User: How can a helical binder grip a surface that mixes exposed aromatic rings with many acidic side chains? The target is a nucleoside deaminase from Terrabacter.

Target sequence: MTVKPSAGSDSDRDMLAVALDEARAGLAEGGIPIGGALFAADGTLLGRGRNRRVQEDDPSIHGETDAFRKAGRQRSYRGTTMVTTLSPCWYCSGLIRQFGISRLVIGESRTFTGGHDWLADDAGVEVVLLDDPDCVRMMTDFIAARPDLWNEDIGVD

Starting binder: DDDEVEERYERQLRQARRQLRRFRRWYRRKGPSPKHRFYQWLVERGFELFIRSTERYLRRRRRRR

Structure prediction before any mutation:
């Protein structure tokens, strides 16, 4: 199936604001402006992070993996929400699947479409695609300014 | 459309396989450390789940044709 944009809840948009703040901080550092955060079922922030390919010279550190690491060990990820400013790539989608993260809130999937349809279909993840104009504008501007860096991160030659 | 979805998954599968090979080369160059071992496992596991699931989906679609 293909997940359609929706307005989401006020809570979903509050969570996206946290991820967007991380993305903006990453951009200010000269990095790729993608942020993420992991929230418990009761809304508690467990961890937040951002793409650090540039800052740490490490292609493994996306907003999702950074947020996941910063959250520390959890006994269970059931009921948690991963929020990200951009549709998660293949291995970040696999991370969500592996640990049984229940919900995925995505700022946008216009500039990149990763594995969120697969997560909805295969893993039963509740996917909310907000199609947030601030997220879209930020990535569009970044790709226009730094196309080689973006292509490197998504594995395009 | 089912054909469009199938083409997207085929494209995504090729991209994921290429990226996994690039990550494996990168990890071999860095050598072992606790931080790199954690991210390496996470990345490789995530790719494996996506790739294997997508391969199964595409096999089922081809068998029904």
């Amino acid at each position: 199936m293909t997940v359609k944009p929706s307005a989401g809840s006020d809570s979903d948009r509050d969570m996206l604001a946290v991820a967007l703040d991380e993305a903006r901080a990453g951009l200010a550092e000269g990095g790729i402006p993608i942020g993420g955060a992991l929230f418990a079922a009761d809304g508690t922030l467990l961890g937040r992070g951002r793409n650090r390919r540039v800052q740490e010279d490490d292609p493994s550190i996306h907003g999702e993996t950074d947020a996941f690491r910063k959250a520390g060990r959890q006994r269970s990820y059931r009921g948690t929400t991963m929020v990200t400013t951009l549709s998660p790539c293949w291995y970040c989608s696999g991370l969500i699947r592996q640990f049984g993260i229940s919900r995925l809130v995505i700022g946008e999937s216009r500039t990149f479409t990763g594995g969120h349809d697969w997560l909805a279909d295969d893993a039963g993840v509740e996917v909310v695609l907000l199609d947030d104009p601030d997220c879209v504008r930020m990535m569009t501007d970044f790709i226009a300014a730094r196309p080689d860096l973006w292509n490197e991160d998504i594995g395009v030659d | 459309d089912d054909d469009e979805v199938e083409e997207r998954y085929e494209r995504q599968l090729r991209q994921a396989r290429r990226q996994l090979r690039r990550f494996r080369r990168w990890y071999r160059r860095k050598g072992p450390s606790p931080k790199h071992r954690f991210y390496q496992w996470l990345v490789e596991r995530g790719f494996e789940l996506f790739i294997r699931s997508t391969e199964r989906y595409l096999r089922r679609r081809r068998r029904r044709r």

Model: It has to cover greasy patches while giving nearby charges a partner or access to water. This 65-residue minibinder presents two helices to the site. All structures here, and all verdicts on whether binding rises, falls or holds, are computed rather than measured.

User: Does p.Val43Leu make the binder bind better?

Model: No, predicted binding is worse. Either side chain at this second-helix position meets the target's Ser60 and Tyr91, but binder Tyr39 loses contact with Ser60. Leucine's shape may disturb its neighbour. The start remains the working design.

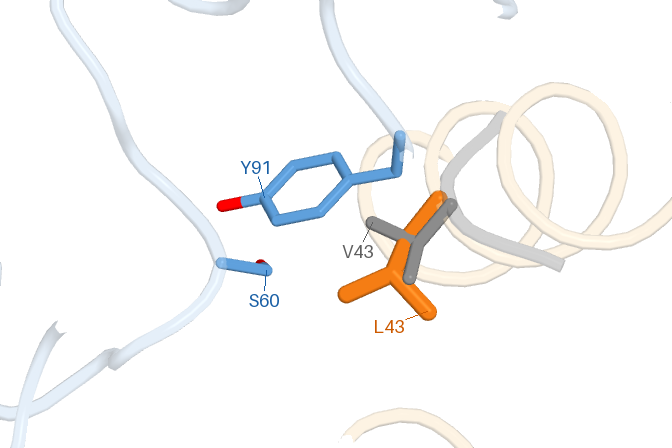
The p.Val43Leu edit beside target Ser60 and Tyr91, with the old side chain gray, the new orange and target residues blue. In every panel, a dashed line is a polar contact in that particular model; the text goes by what most predictions agree on, which may be fewer bonds.

User: Tag p.Phe23Trp + p.Arg45Ser as better, worse or a tie.

Model: Worse, as predicted. First-helix Phe23 rests against target Pro59, Ser60 and Tyr91, whereas tryptophan only grazes the first two. Serine gives up Arg45's hydrogen bond and packing with target Gln98. Either loss could matter, and neither edit stays.

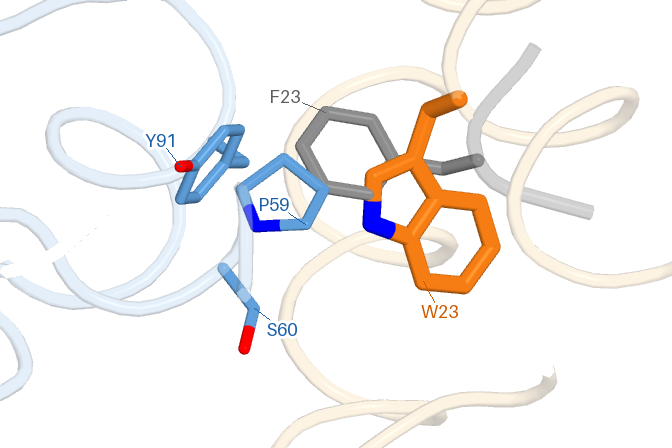
The p.Phe23Trp edit with target Pro59, Ser60 and Tyr91.

User: Does p.Arg8His + p.Gly46Ser weaken the interaction?

Model: Yes, in the model, so both are dropped. Arg8's salt bridge to target Asp117 becomes a hydrogen bond. Serine, replacing a glycine that skims the target, contacts its Gly94 and bonds to its Tyr91 backbone. Binder Leu42 and Arg45 lose some packing, possibly through crowding.

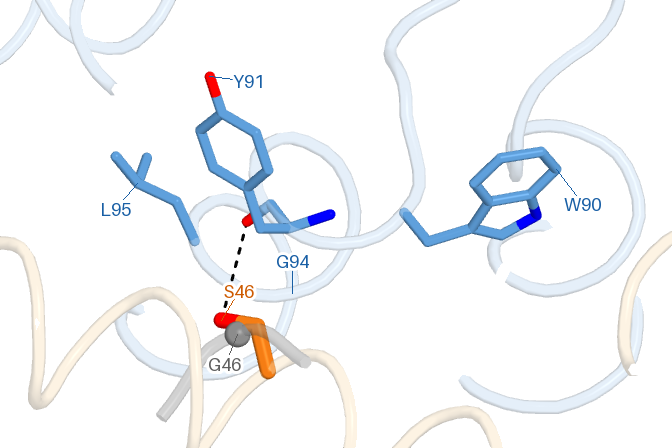
The p.Gly46Ser edit with target Trp90, Tyr91, Gly94 and Leu95.

User: Does p.Leu49Val improve binding?

Model: Yes, predicted binding goes up, making this the working design. Valine keeps leucine's contacts with target Gly94 and Gln98 and adds Arg97. A shorter side chain may sit more comfortably against that target helix, although some contacts elsewhere disappear.

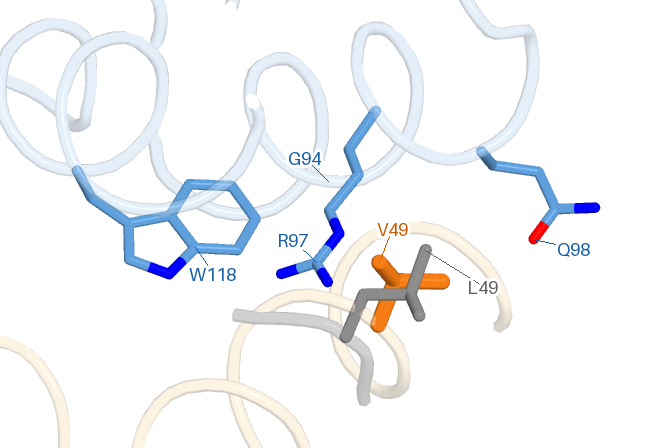
The p.Leu49Val edit with target Gly94, Arg97, Gln98 and Trp118.

User: Better, worse or a tie for p.Trp26Phe + p.Phe38Tyr?

Model: A predicted tie, so neither is kept. The smaller ring at 26 still covers target Asp58 and Pro59, and either ring at 38 lies against target Arg69. The added hydroxyl finds no evident partner.

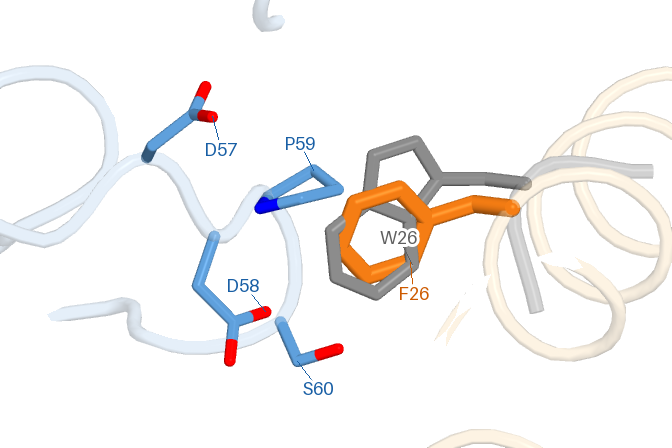
The p.Trp26Phe edit with target Asp57, Asp58, Pro59 and Ser60.

User: Does p.Gln40Glu + p.Arg45Leu + p.Tyr57Ser loosen the complex?

Model: No, it is predicted to tighten, and all three join the working design. Leucine trades arginine's hydrogen bond to target Gln98 for packing across Leu95, Gln98 and Phe99, a largely greasy patch. Ser57 bonds to target Asp122, where tyrosine had no stable partner. Position 40 stays out of contact. The credit cannot be divided.

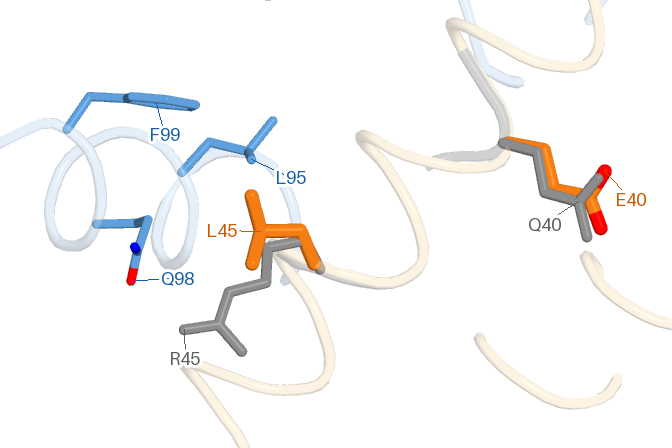
The p.Arg45Leu and p.Gln40Glu edits with target Leu95, Gln98 and Phe99.

User: Is binding stronger with p.Gln12His + p.Arg37Ala + p.Tyr39Gly?

Model: No, it is predicted to stay about the same, and none is adopted. Histidine retains glutamine's contact with target Trp90, and position 37 has no steady partner either way. Glycine surrenders nearly all of Tyr39's contacts with target Ser60, Ile61, Thr65 and Arg69. The contacts don't explain why that is tolerated.

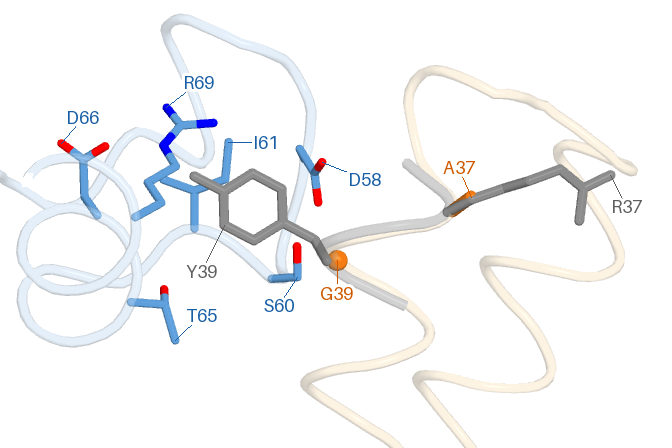
The p.Tyr39Gly and p.Arg37Ala edits near target Ser60, Ile61, Thr65 and Arg69.

User: How would you tag p.Lys35Arg?

Model: As a computed tie, so lysine stays. Arginine loses the salt bridge to target Glu56 and remains near the like-charged target Arg69. That bridge seems to contribute little.

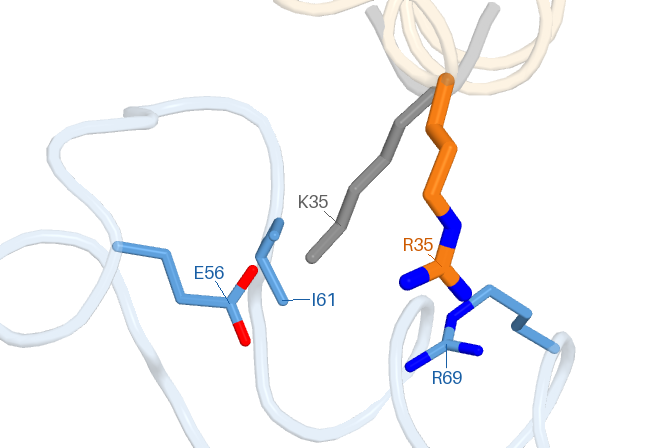
The p.Lys35Arg edit with target Glu56, Ile61 and Arg69.

User: Does p.Leu42Ala + p.Leu45Pro weaken binding?

Model: Yes, predicted binding falls sharply, and both are discarded. Together the leucines cover target Phe68, Leu95, Gln98 and Phe99, while their replacements hardly reach the surface. Proline, lacking a backbone NH, may also distort the second helix.

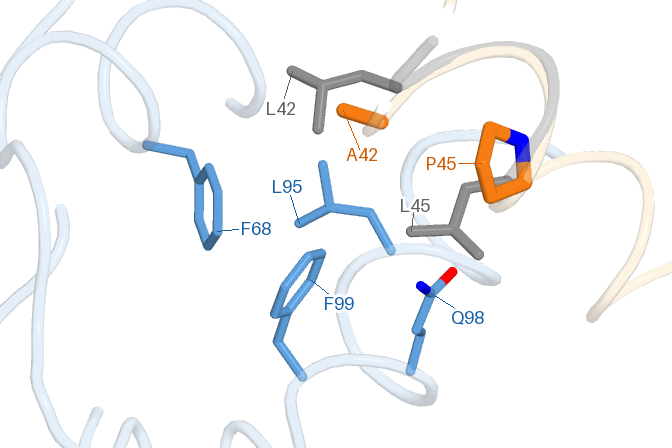
The p.Leu42Ala and p.Leu45Pro edits with target Phe68, Leu95, Gln98 and Phe99.

User: Does p.Phe23Tyr + p.Trp26Phe + p.Ser57Asp help?

Model: No, modelled binding is about level, so the working design stands. Tyr23 keeps phenylalanine's packing and adds hydrogen bonds to target His62 and the Pro59 backbone. Phe26 preserves tryptophan's contacts. Asp57 pairs with target Arg97 but sits near target Asp122, serine's former partner, so attraction and repulsion may cancel.

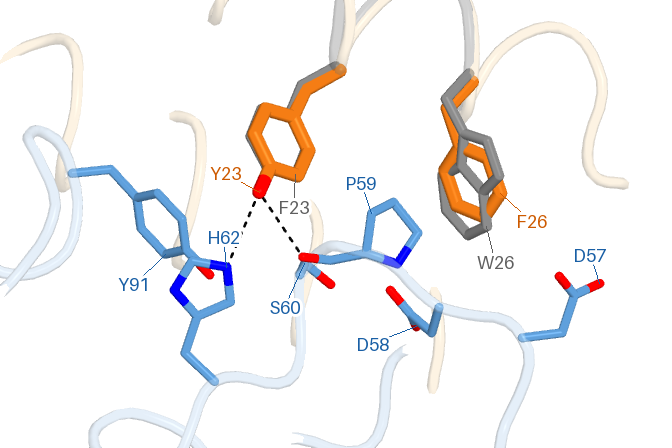
The p.Phe23Tyr and p.Trp26Phe edits near target Asp58, Pro59, Ser60, His62 and Tyr91.

User: Which tag fits p.Ser53Val?

Model: A tie in the predictions, and it is not kept. Valine settles against target Arg97 and Trp118, which serine only brushes, but filling this space brings no apparent benefit.

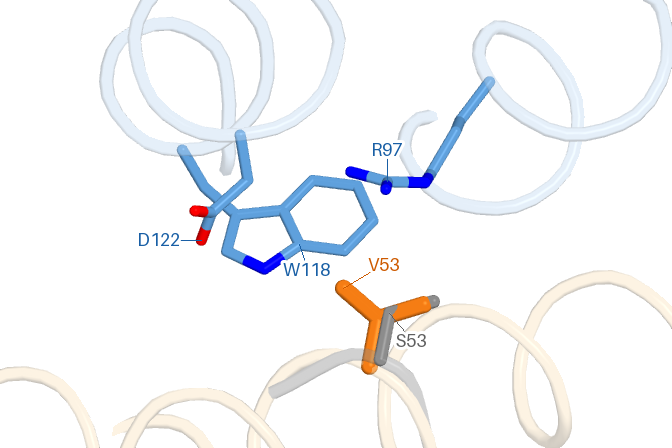
The p.Ser53Val edit with target Arg97, Trp118 and Asp122.

User: Is the interaction weaker with p.Leu42Lys?

Model: Yes, it is predicted to weaken, so leucine stays. Lysine holds target Leu95 but loses Phe68 and Phe99. A charged tip probably suits this hydrophobic patch poorly.

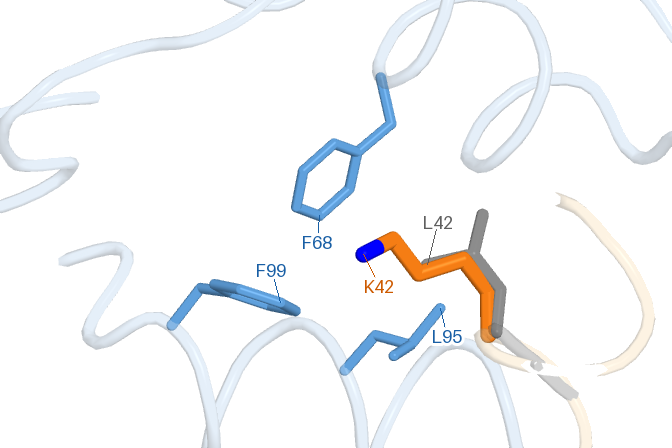
The p.Leu42Lys edit with target Phe68, Leu95 and Phe99.

User: Does p.Arg8His + p.Gln15Trp bind better?

Model: No, predicted binding is far worse, and both are dropped. Arg8, now paired with target Asp121, becomes a histidine with no stable contact. Trp15 keeps glutamine's contact with target Trp90 and adds Ile154, while binder Tyr9 leaves target Trp118. Lost charge, added bulk or both could be responsible.

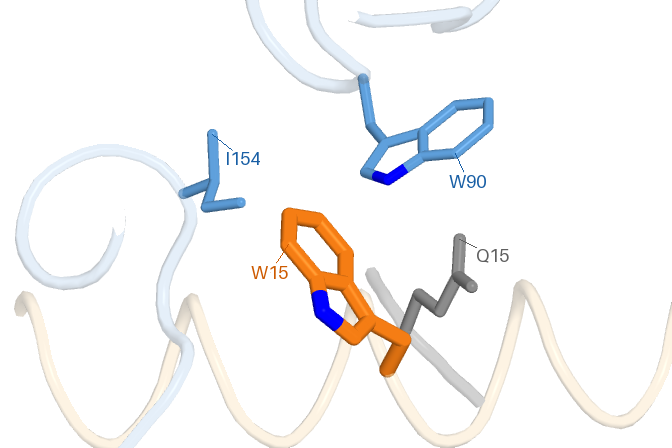
The p.Gln15Trp edit with target Trp90 and Ile154.

User: And your tag for p.Val5Arg + p.Val43Gln?

Model: A predicted tie, with neither retained. Position 5 only skims the target before and after. Gln43 keeps valine's contacts with target Ser60 and Tyr91, so length alone seems unlikely to explain leucine's earlier result.

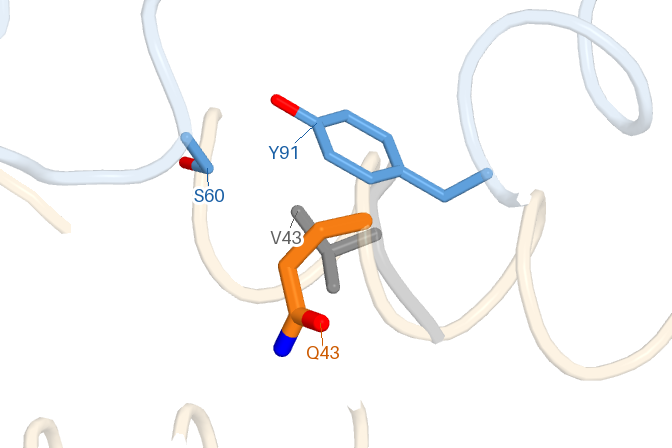
The p.Val43Gln edit with target Ser60 and Tyr91.

User: Does p.His36Tyr weaken the grip?

Model: No, the modelled interaction is essentially unaffected, and histidine stays. Tyrosine leans more fully on target Asp58, while binder Lys35 loses both its bridge to target Glu56 and its unfavourable proximity to Arg69.

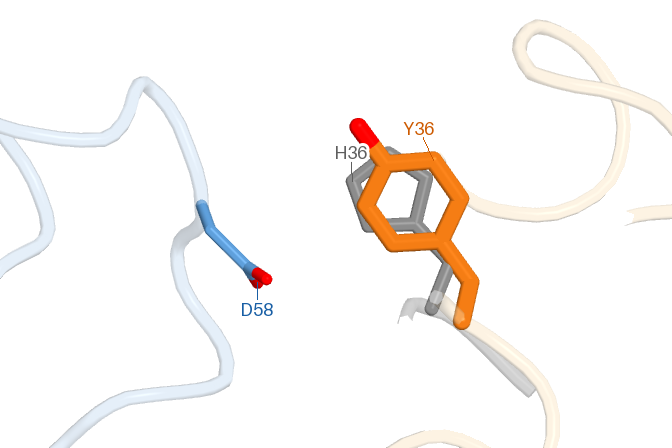
The p.His36Tyr edit with target Asp58.

User: Does p.Lys35Arg + p.Gly46Pro raise binding?

Model: No, predicted binding drops steeply, so neither is kept. Arg35 loses lysine's salt bridge and has no steady partner, but that edit tied alone, which points to proline. It presses against target Tyr91, Gly94 and Leu95, which glycine only skims, and probably crowds the interface or bends the helix.

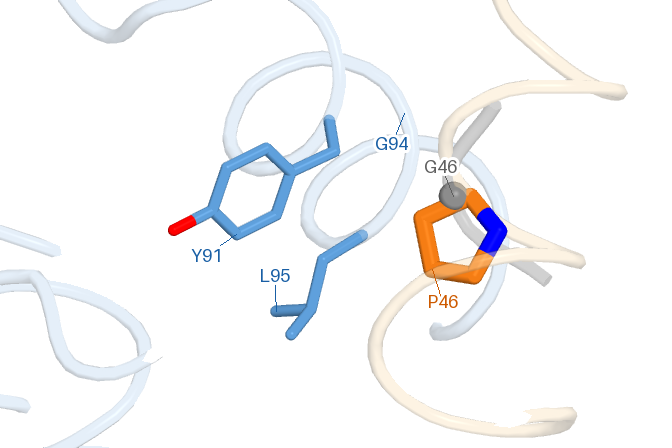
The p.Gly46Pro edit with target Tyr91, Gly94 and Leu95.

User: Better, worse or a tie for p.Gln15Leu + p.Ser53Gly?

Model: Better, by prediction, and both enter the working design. Leucine replaces a polar amide against target Trp90, plausibly a better match for that ring. Gly53 makes even less contact than serine, just grazing target Trp118. Neither edit is tested alone.

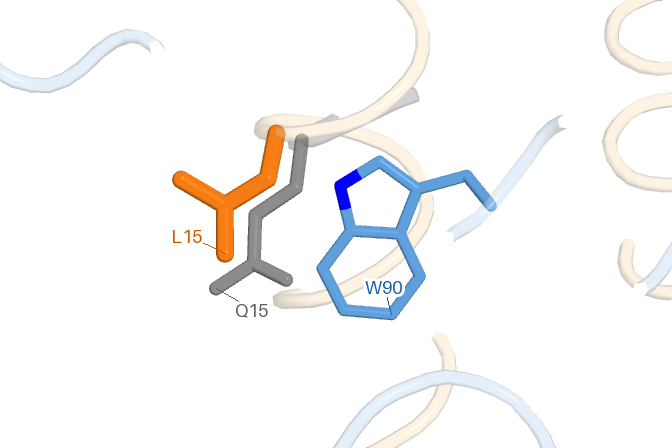
The p.Gln15Leu edit with target Trp90.

User: Does p.Gln19His + p.Thr54Val weaken the interaction?

Model: No, predicted binding is essentially unchanged, and neither is adopted. Histidine exchanges a hydrogen bond to the target's Asp153 backbone for packing against Ile154 and Gly155. Valine meets target Trp118 more fully than threonine, without a net gain.

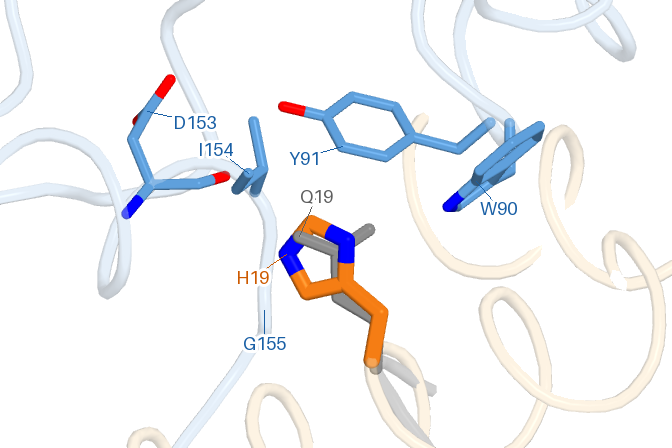
The p.Gln19His edit with target Trp90, Tyr91, Asp153, Ile154 and Gly155.

User: Which design is best overall?

Model: The one carrying p.Gln15Leu + p.Gln40Glu + p.Arg45Leu + p.Leu49Val + p.Ser53Gly + p.Tyr57Ser. It is predicted to bind far better than the start, with a confidently modelled interface.

Final binder: DDDEVEERYERQLRLARRQLRRFRRWYRRKGPSPKHRFYEWLVELGFEVFIRGTERSLRRRRRRR

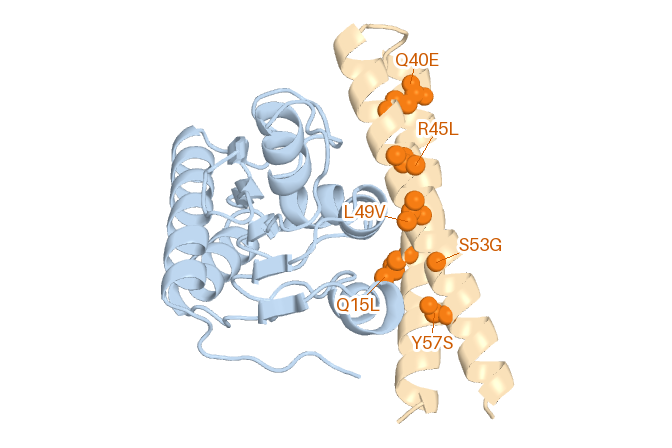
The final complex, with the target pale blue, the binder pale orange and side chains that differ from the start as orange spheres.

User: What does this target want from a binder?

Model: The predictions favor a hydrophobic centre. Binder Leu42 and Leu45 cover the target's patch of Phe68, Leu95 and Phe99, with compact Val49 beside its Gly94. Binder Leu15, Phe47 and Phe50 gather around target Trp90, while phenylalanine or tyrosine at 23 and valine at 43 meet target Ser60 and Tyr91. At the rim, the favored design offers Ser57 and basic residues such as Arg22 and Arg61 to target aspartates, though extra rim contacts often change little.

The predictions argue against lysine at 42 and leucine at 43. With less certainty, because these edits come in pairs, they also favor keeping Gly46 and Arg8, and avoiding alanine at 42, tryptophan at 15 or 23, and proline within the second helix.